Redesigning a nanobody against a DUF4382 domain-containing protein

The target is a DUF4382 domain-containing protein from a Candidatus Bathyarchaeota archaeon.

Target sequence: MRRWIKLIGRGGTTLIAVGCAPLLVLLSPPAHEFYEVASIPIMGRTWMSPYSRSLTPQEELSVSIITNGTIRVYLLEVSVFDIYEWIISMEPAVDPREIRQEEYLLEYLEENSHVKVAEKISVNGEITLEYVPTKITNITLILHNPNLDPIEFRIKGSISRTIAPKSRIIPVSQIVIPLGLTLTAPWIIVSLQNQKRKRQV

Starting nanobody, numbered sequentially rather than by an antibody scheme: DVQLQESGGGLVQAGGSLRLSCAASGSISNFFAMGWWRQAPGKEREFVARILLSGKIYLADSVKGRFTISIDSAENTLALQMNRLKPEDTAVYYCFAFGFGDYWGQGTQVTVSS

All structures and effects described here come from computation, not from experiment.

Problem: What happens when D102Q neutralizes an acidic residue in the binder's CDR3?

Solution: Predicted affinity decreases sharply. D102 only grazes the target's R97 and R100, yet with glutamine no reliable complex is modelled. A negative charge near these arginines may matter even without close contact.

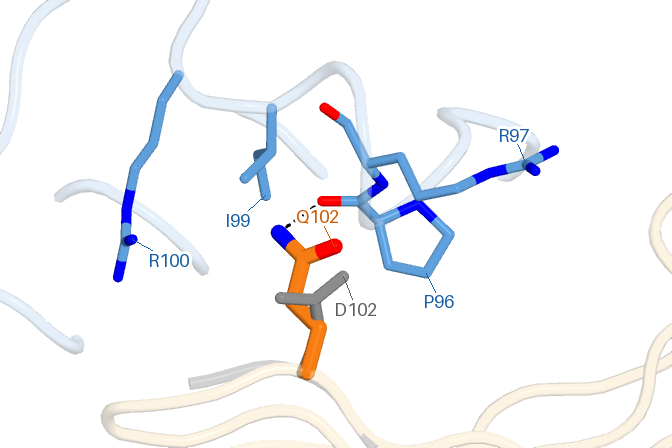
D102Q near target R97 and R100, with the old side chain gray, the new one orange and target residues blue. Only one of the repeated predictions is pictured each time, with dashes for its possible hydrogen bonds; the text follows the consensus of the predictions, so the two can differ.

Problem: How does the design respond to F32A, which removes a ring from CDR1?

Solution: Predicted binding is reduced. F32 rests against target F81, Y84, E85 and I88, while alanine reaches only the first two. Binder S54 gains a hydrogen bond to target E85, apparently too little compensation in this setting.

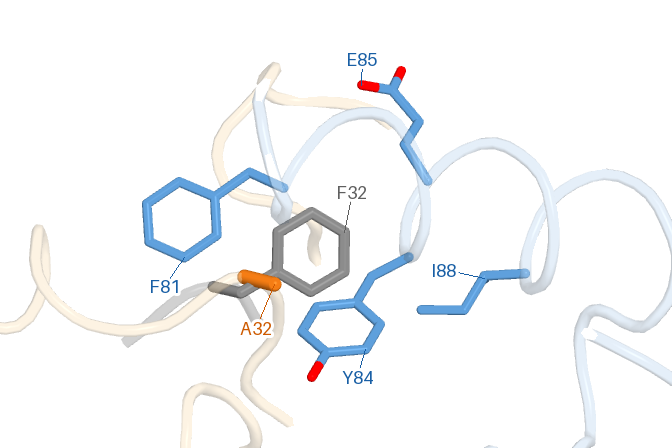
F32A beside target F81, Y84, E85 and I88.

Problem: What about F32S at the same site?

Solution: Predicted affinity falls steeply, and no dependable pose emerges. A small polar side chain probably suits the target's aromatic F81 and Y84 poorly. The starting design remains the parent sequence.

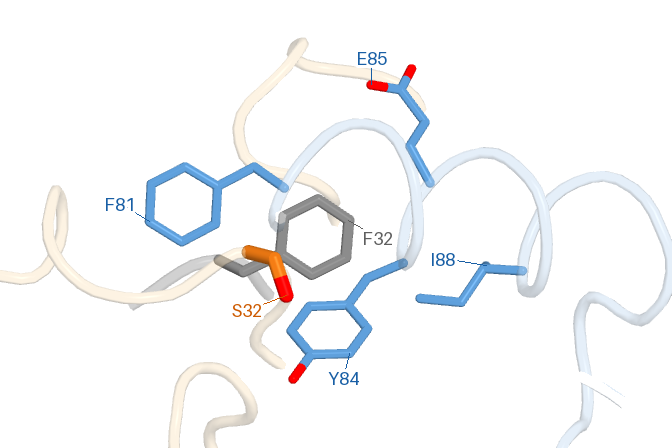
F32S beside target F81, Y84, E85 and I88.

Problem: What follows when F98D puts an acid in place of a CDR3 ring?

Solution: Predicted affinity increases, and D98 enters the parent sequence. Packing against target Y84, I99 and R100 gives way to a salt bridge with R100, suggesting that this arginine favors an acidic partner. Target E85 also loses contact with binder F32 and forms a hydrogen bond with binder S54.

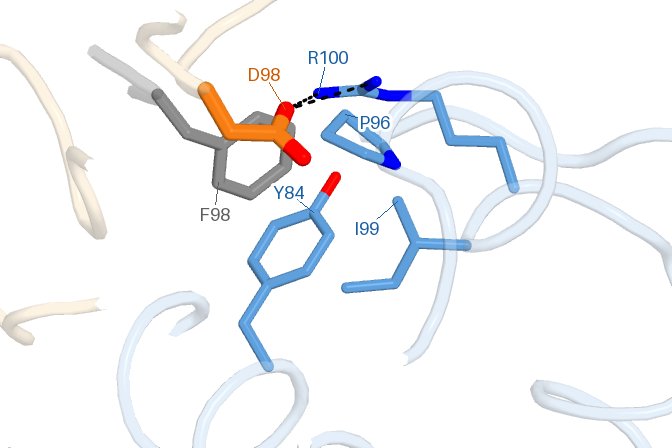
F98D among target Y84, P96, I99 and R100.

Problem: How does D98V, a branched hydrophobic swap there, compare?

Solution: Predicted binding is greatly reduced, with no convincing pose. Valine cannot pair with target R100 as aspartate does, and may be too short to recover phenylalanine's packing.

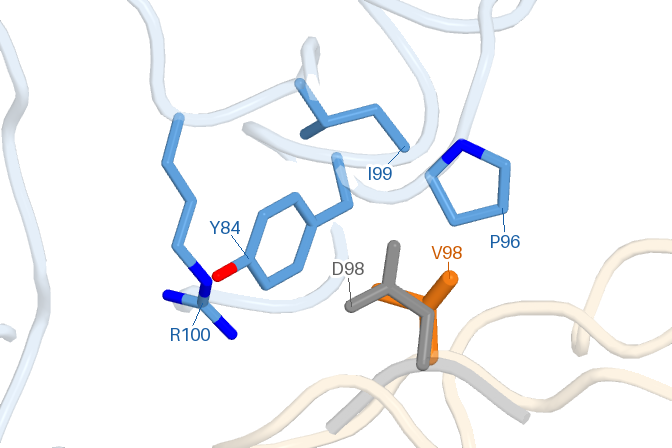
D98V among target Y84, P96, I99 and R100.

Problem: In CDR2, what does L53S do?

Solution: Predicted binding is essentially unchanged, so leucine stays. L53 lies against target F81 and serine hardly reaches it, suggesting that this contact contributes little.

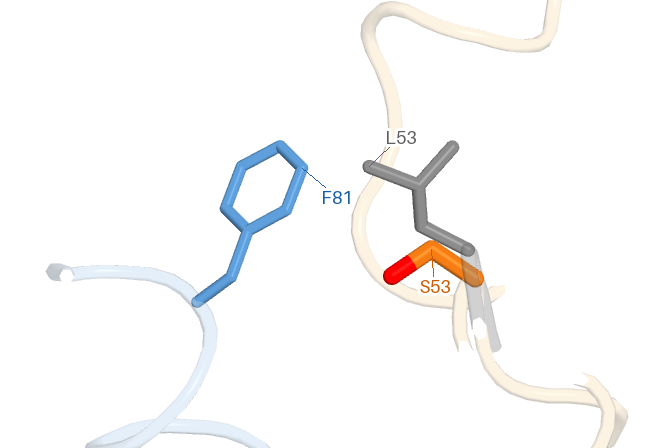
L53S next to target F81.

Problem: What comes of adding a positive charge to CDR2 with S54K?

Solution: Predicted affinity holds steady, and the swap is not kept. A hydrogen bond to target E85 becomes salt bridges with D82 and E85. However, binder L53 leaves target F81 and binder D98 loses its bridge to target R100, which may cancel the gain.

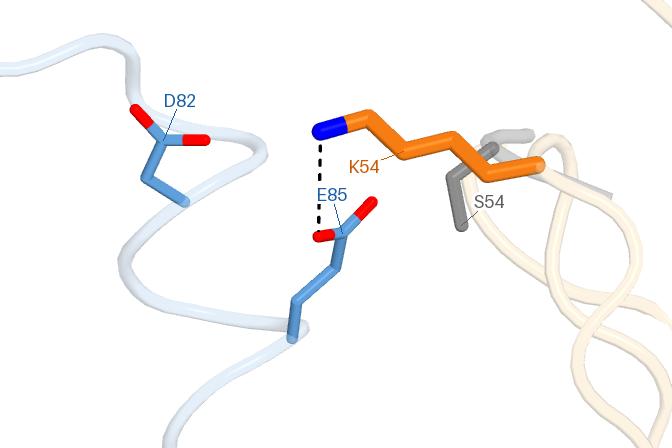
S54K facing target D82 and E85.

Problem: What if G101L gives a CDR3 glycine a bulky side chain?

Solution: Predicted binding is improved, and L101 joins the parent sequence. Glycine only brushes target R100, and leucine adds just a glancing contact with target I40, so the benefit is probably indirect. Binder F100 now packs against target M48, and binder D102 takes over from D98 in the salt bridge to target R100.

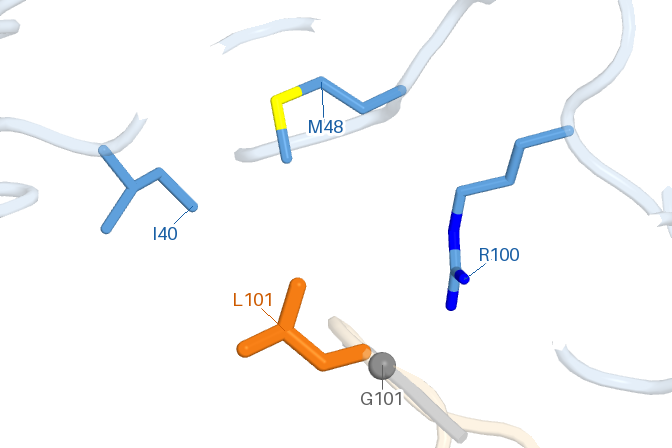
G101L near target I40, M48 and R100.

Problem: How does R50Y, trading a CDR2 arginine for an aromatic residue, fare?

Solution: The decrease in predicted affinity is large. R50 lies against target I88 and V94 and hydrogen-bonds to the backbone of P92 and V94, whereas tyrosine yields no trustworthy pose. Its single hydroxyl presumably cannot replace arginine's several donors along this target loop.

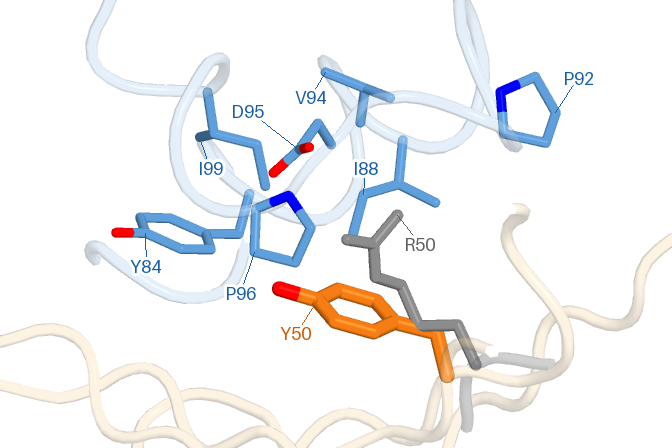
R50Y amid target residues including I88, P92 and V94.

Problem: What does D102Q do in the current parent sequence?

Solution: Again, predicted binding is strongly reduced. D102 now touches target P96 and R97 and forms a salt bridge with R100. Glutamine keeps the P96 contact and hydrogen-bonds to its backbone but engages neither arginine, which points to the charge as important.

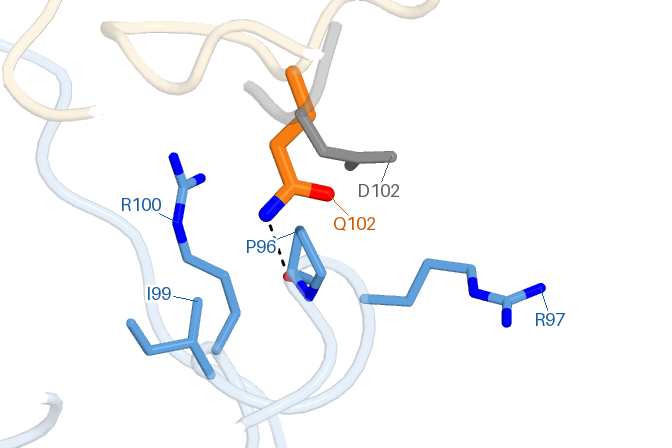
D102Q beside target P96, R97, I99 and R100.

Problem: And what about the smaller polar side chain of D102S?

Solution: Predicted affinity decreases, though less than with glutamine. Serine makes the same kinds of contact with target P96 and also hydrogen-bonds to target R100, perhaps partly replacing the salt bridge. D102 stays.

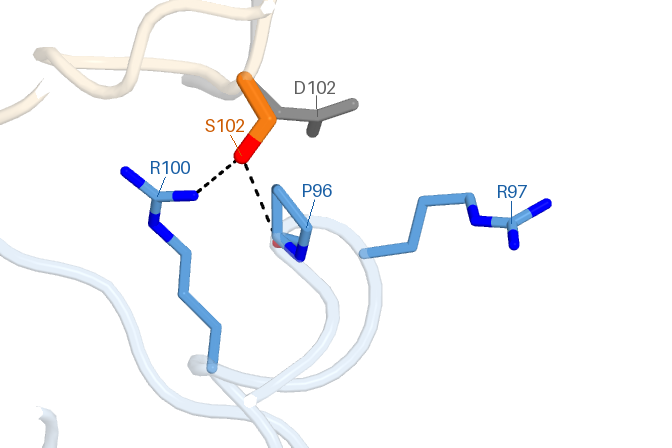
D102S beside target P96, R97 and R100.

Problem: What happens when F96D brings another acid into CDR3?

Solution: Predicted affinity drops heavily. Both side chains contact target P96, but a carboxylate is probably a poor partner for proline's nonpolar ring. New contacts from binder W37 to target V94 and from binder D98 to target P96 do not rescue the design.

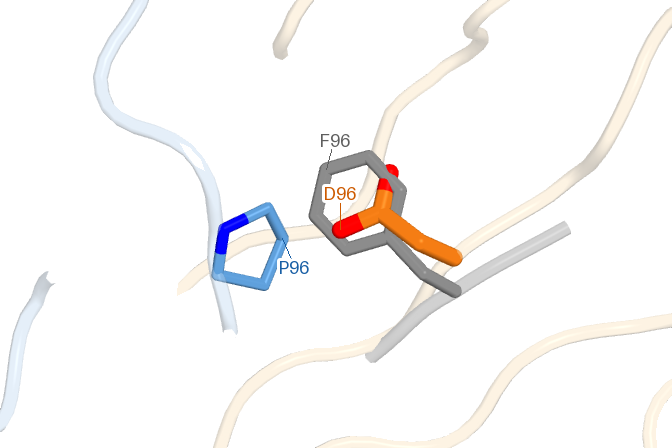
F96D against target P96.

Problem: What is the effect of Y58F, which removes a hydroxyl from CDR2?

Solution: Predicted binding is about the same, and Y58 is retained. Either ring covers target I88 and P92, so the hydroxyl seems dispensable. Phenylalanine also reaches target S89, while binder S54 and G99 lose their hydrogen bonds to the target.

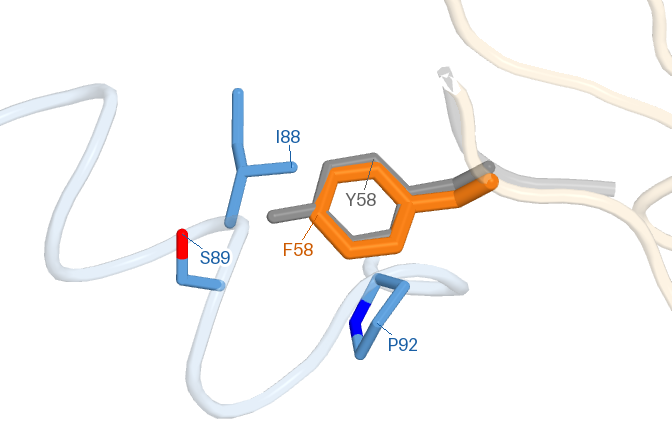
Y58F near target I88, S89 and P92.

Problem: How does shrinking a CDR3 side chain with F100V play out?

Solution: This round leaves predicted affinity roughly level, and the parent sequence stands. Binder F100 packs against target I40, M48, S49 and P50, while valine only skims M48, S49 and R100. That patch apparently adds little.

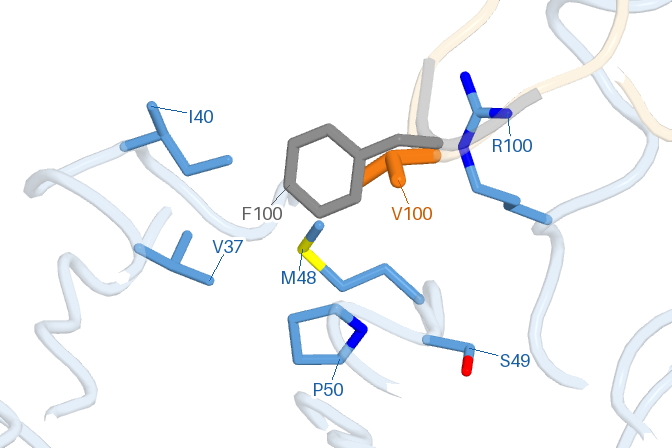
F100V near target I40, M48, S49, P50 and R100.

Problem: With L101 in place, what does S54K do?

Solution: Predicted binding is again unchanged, so serine remains. Lysine replaces the hydrogen bond to target E85 with salt bridges to D82 and E85, while binder G99 loses its backbone hydrogen bond to target R100. Losses elsewhere may once more offset the new pairs.

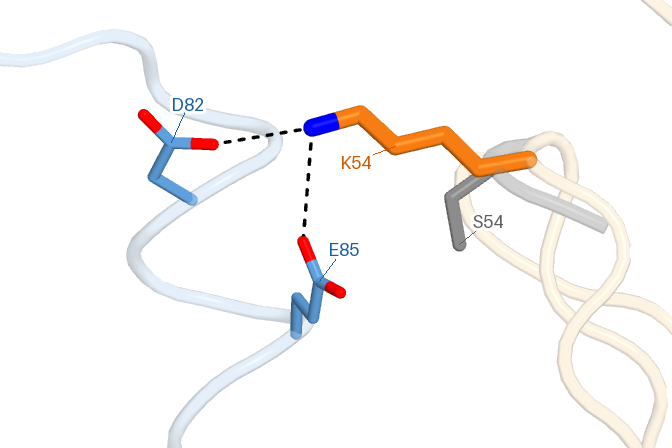
S54K facing target D82 and E85.

Problem: What does the flexible hydrophobic side chain of D98M bring to CDR3?

Solution: Predicted affinity decreases. D98 by now only grazes target I88 and P96, whereas methionine packs against P96 and I99. Binder W37 gains contact with target V94, but binder D102 loses contact with target R97. Aspartate may help through overall charge or loop positioning.

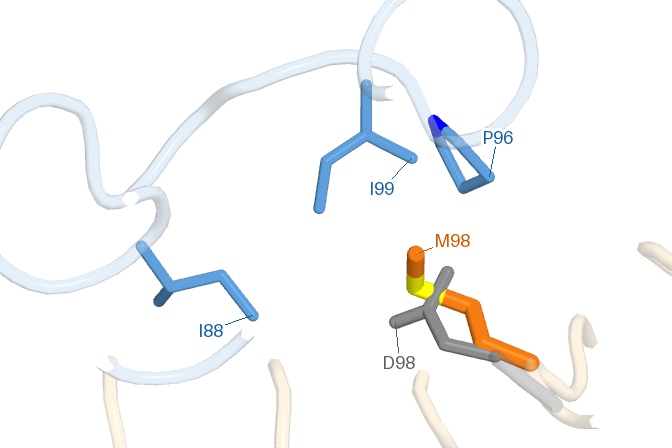
D98M among target I88, P96 and I99.

Problem: What does F32A do in CDR1 of the current parent sequence?

Solution: This time predicted binding is improved, and the swap is kept. F32 now contacts only target F81 and Y84, and alanine preserves both. Binder D98 settles against target Y84, and the backbone hydrogen bond of binder G99 moves from target R100 to Y84. Removing the ring plausibly makes room for the altered CDR3, which would explain why the same swap fares differently in the starting design.

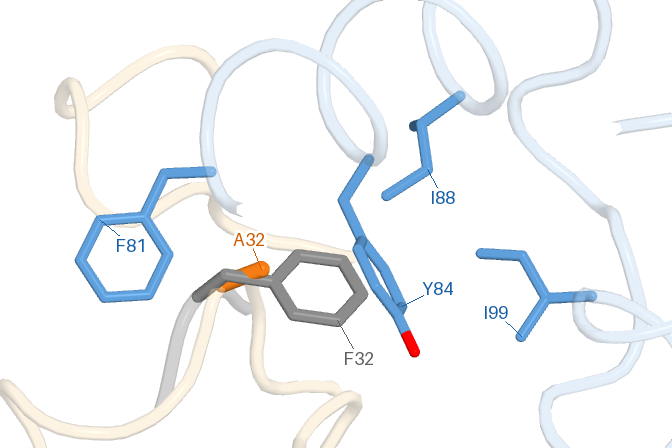
F32A beside target F81, Y84, I88 and I99.

The best design combines F32A, F98D and G101L. Its interface is confidently modelled, and its predicted binding is greatly improved over the start.

Final sequence: DVQLQESGGGLVQAGGSLRLSCAASGSISNFAAMGWWRQAPGKEREFVARILLSGKIYLADSVKGRFTISIDSAENTLALQMNRLKPEDTAVYYCFADGFLDYWGQGTQVTVSS

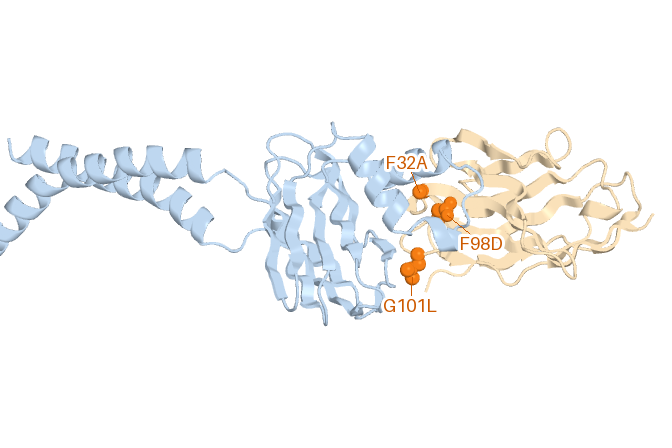
The final complex, with the target pale blue, the binder pale orange and side chains that differ from the start as orange spheres.

Against this target, the predictions favor a binder with aspartate at 102 to pair with target R100, arginine at 50 to hold the backbone of target P92 and V94, and a nonpolar ring at 96 over target P96. They also favor aspartate at 98 and leucine at 101 and, with those two present, alanine at 32 against target F81 and Y84. Binder positions 53, 54, 58 and 100 tolerate the swaps tried, without benefit. The predictions argue against neutralizing 102, making 98 hydrophobic, or placing tyrosine at 50, aspartate at 96 or serine at 32.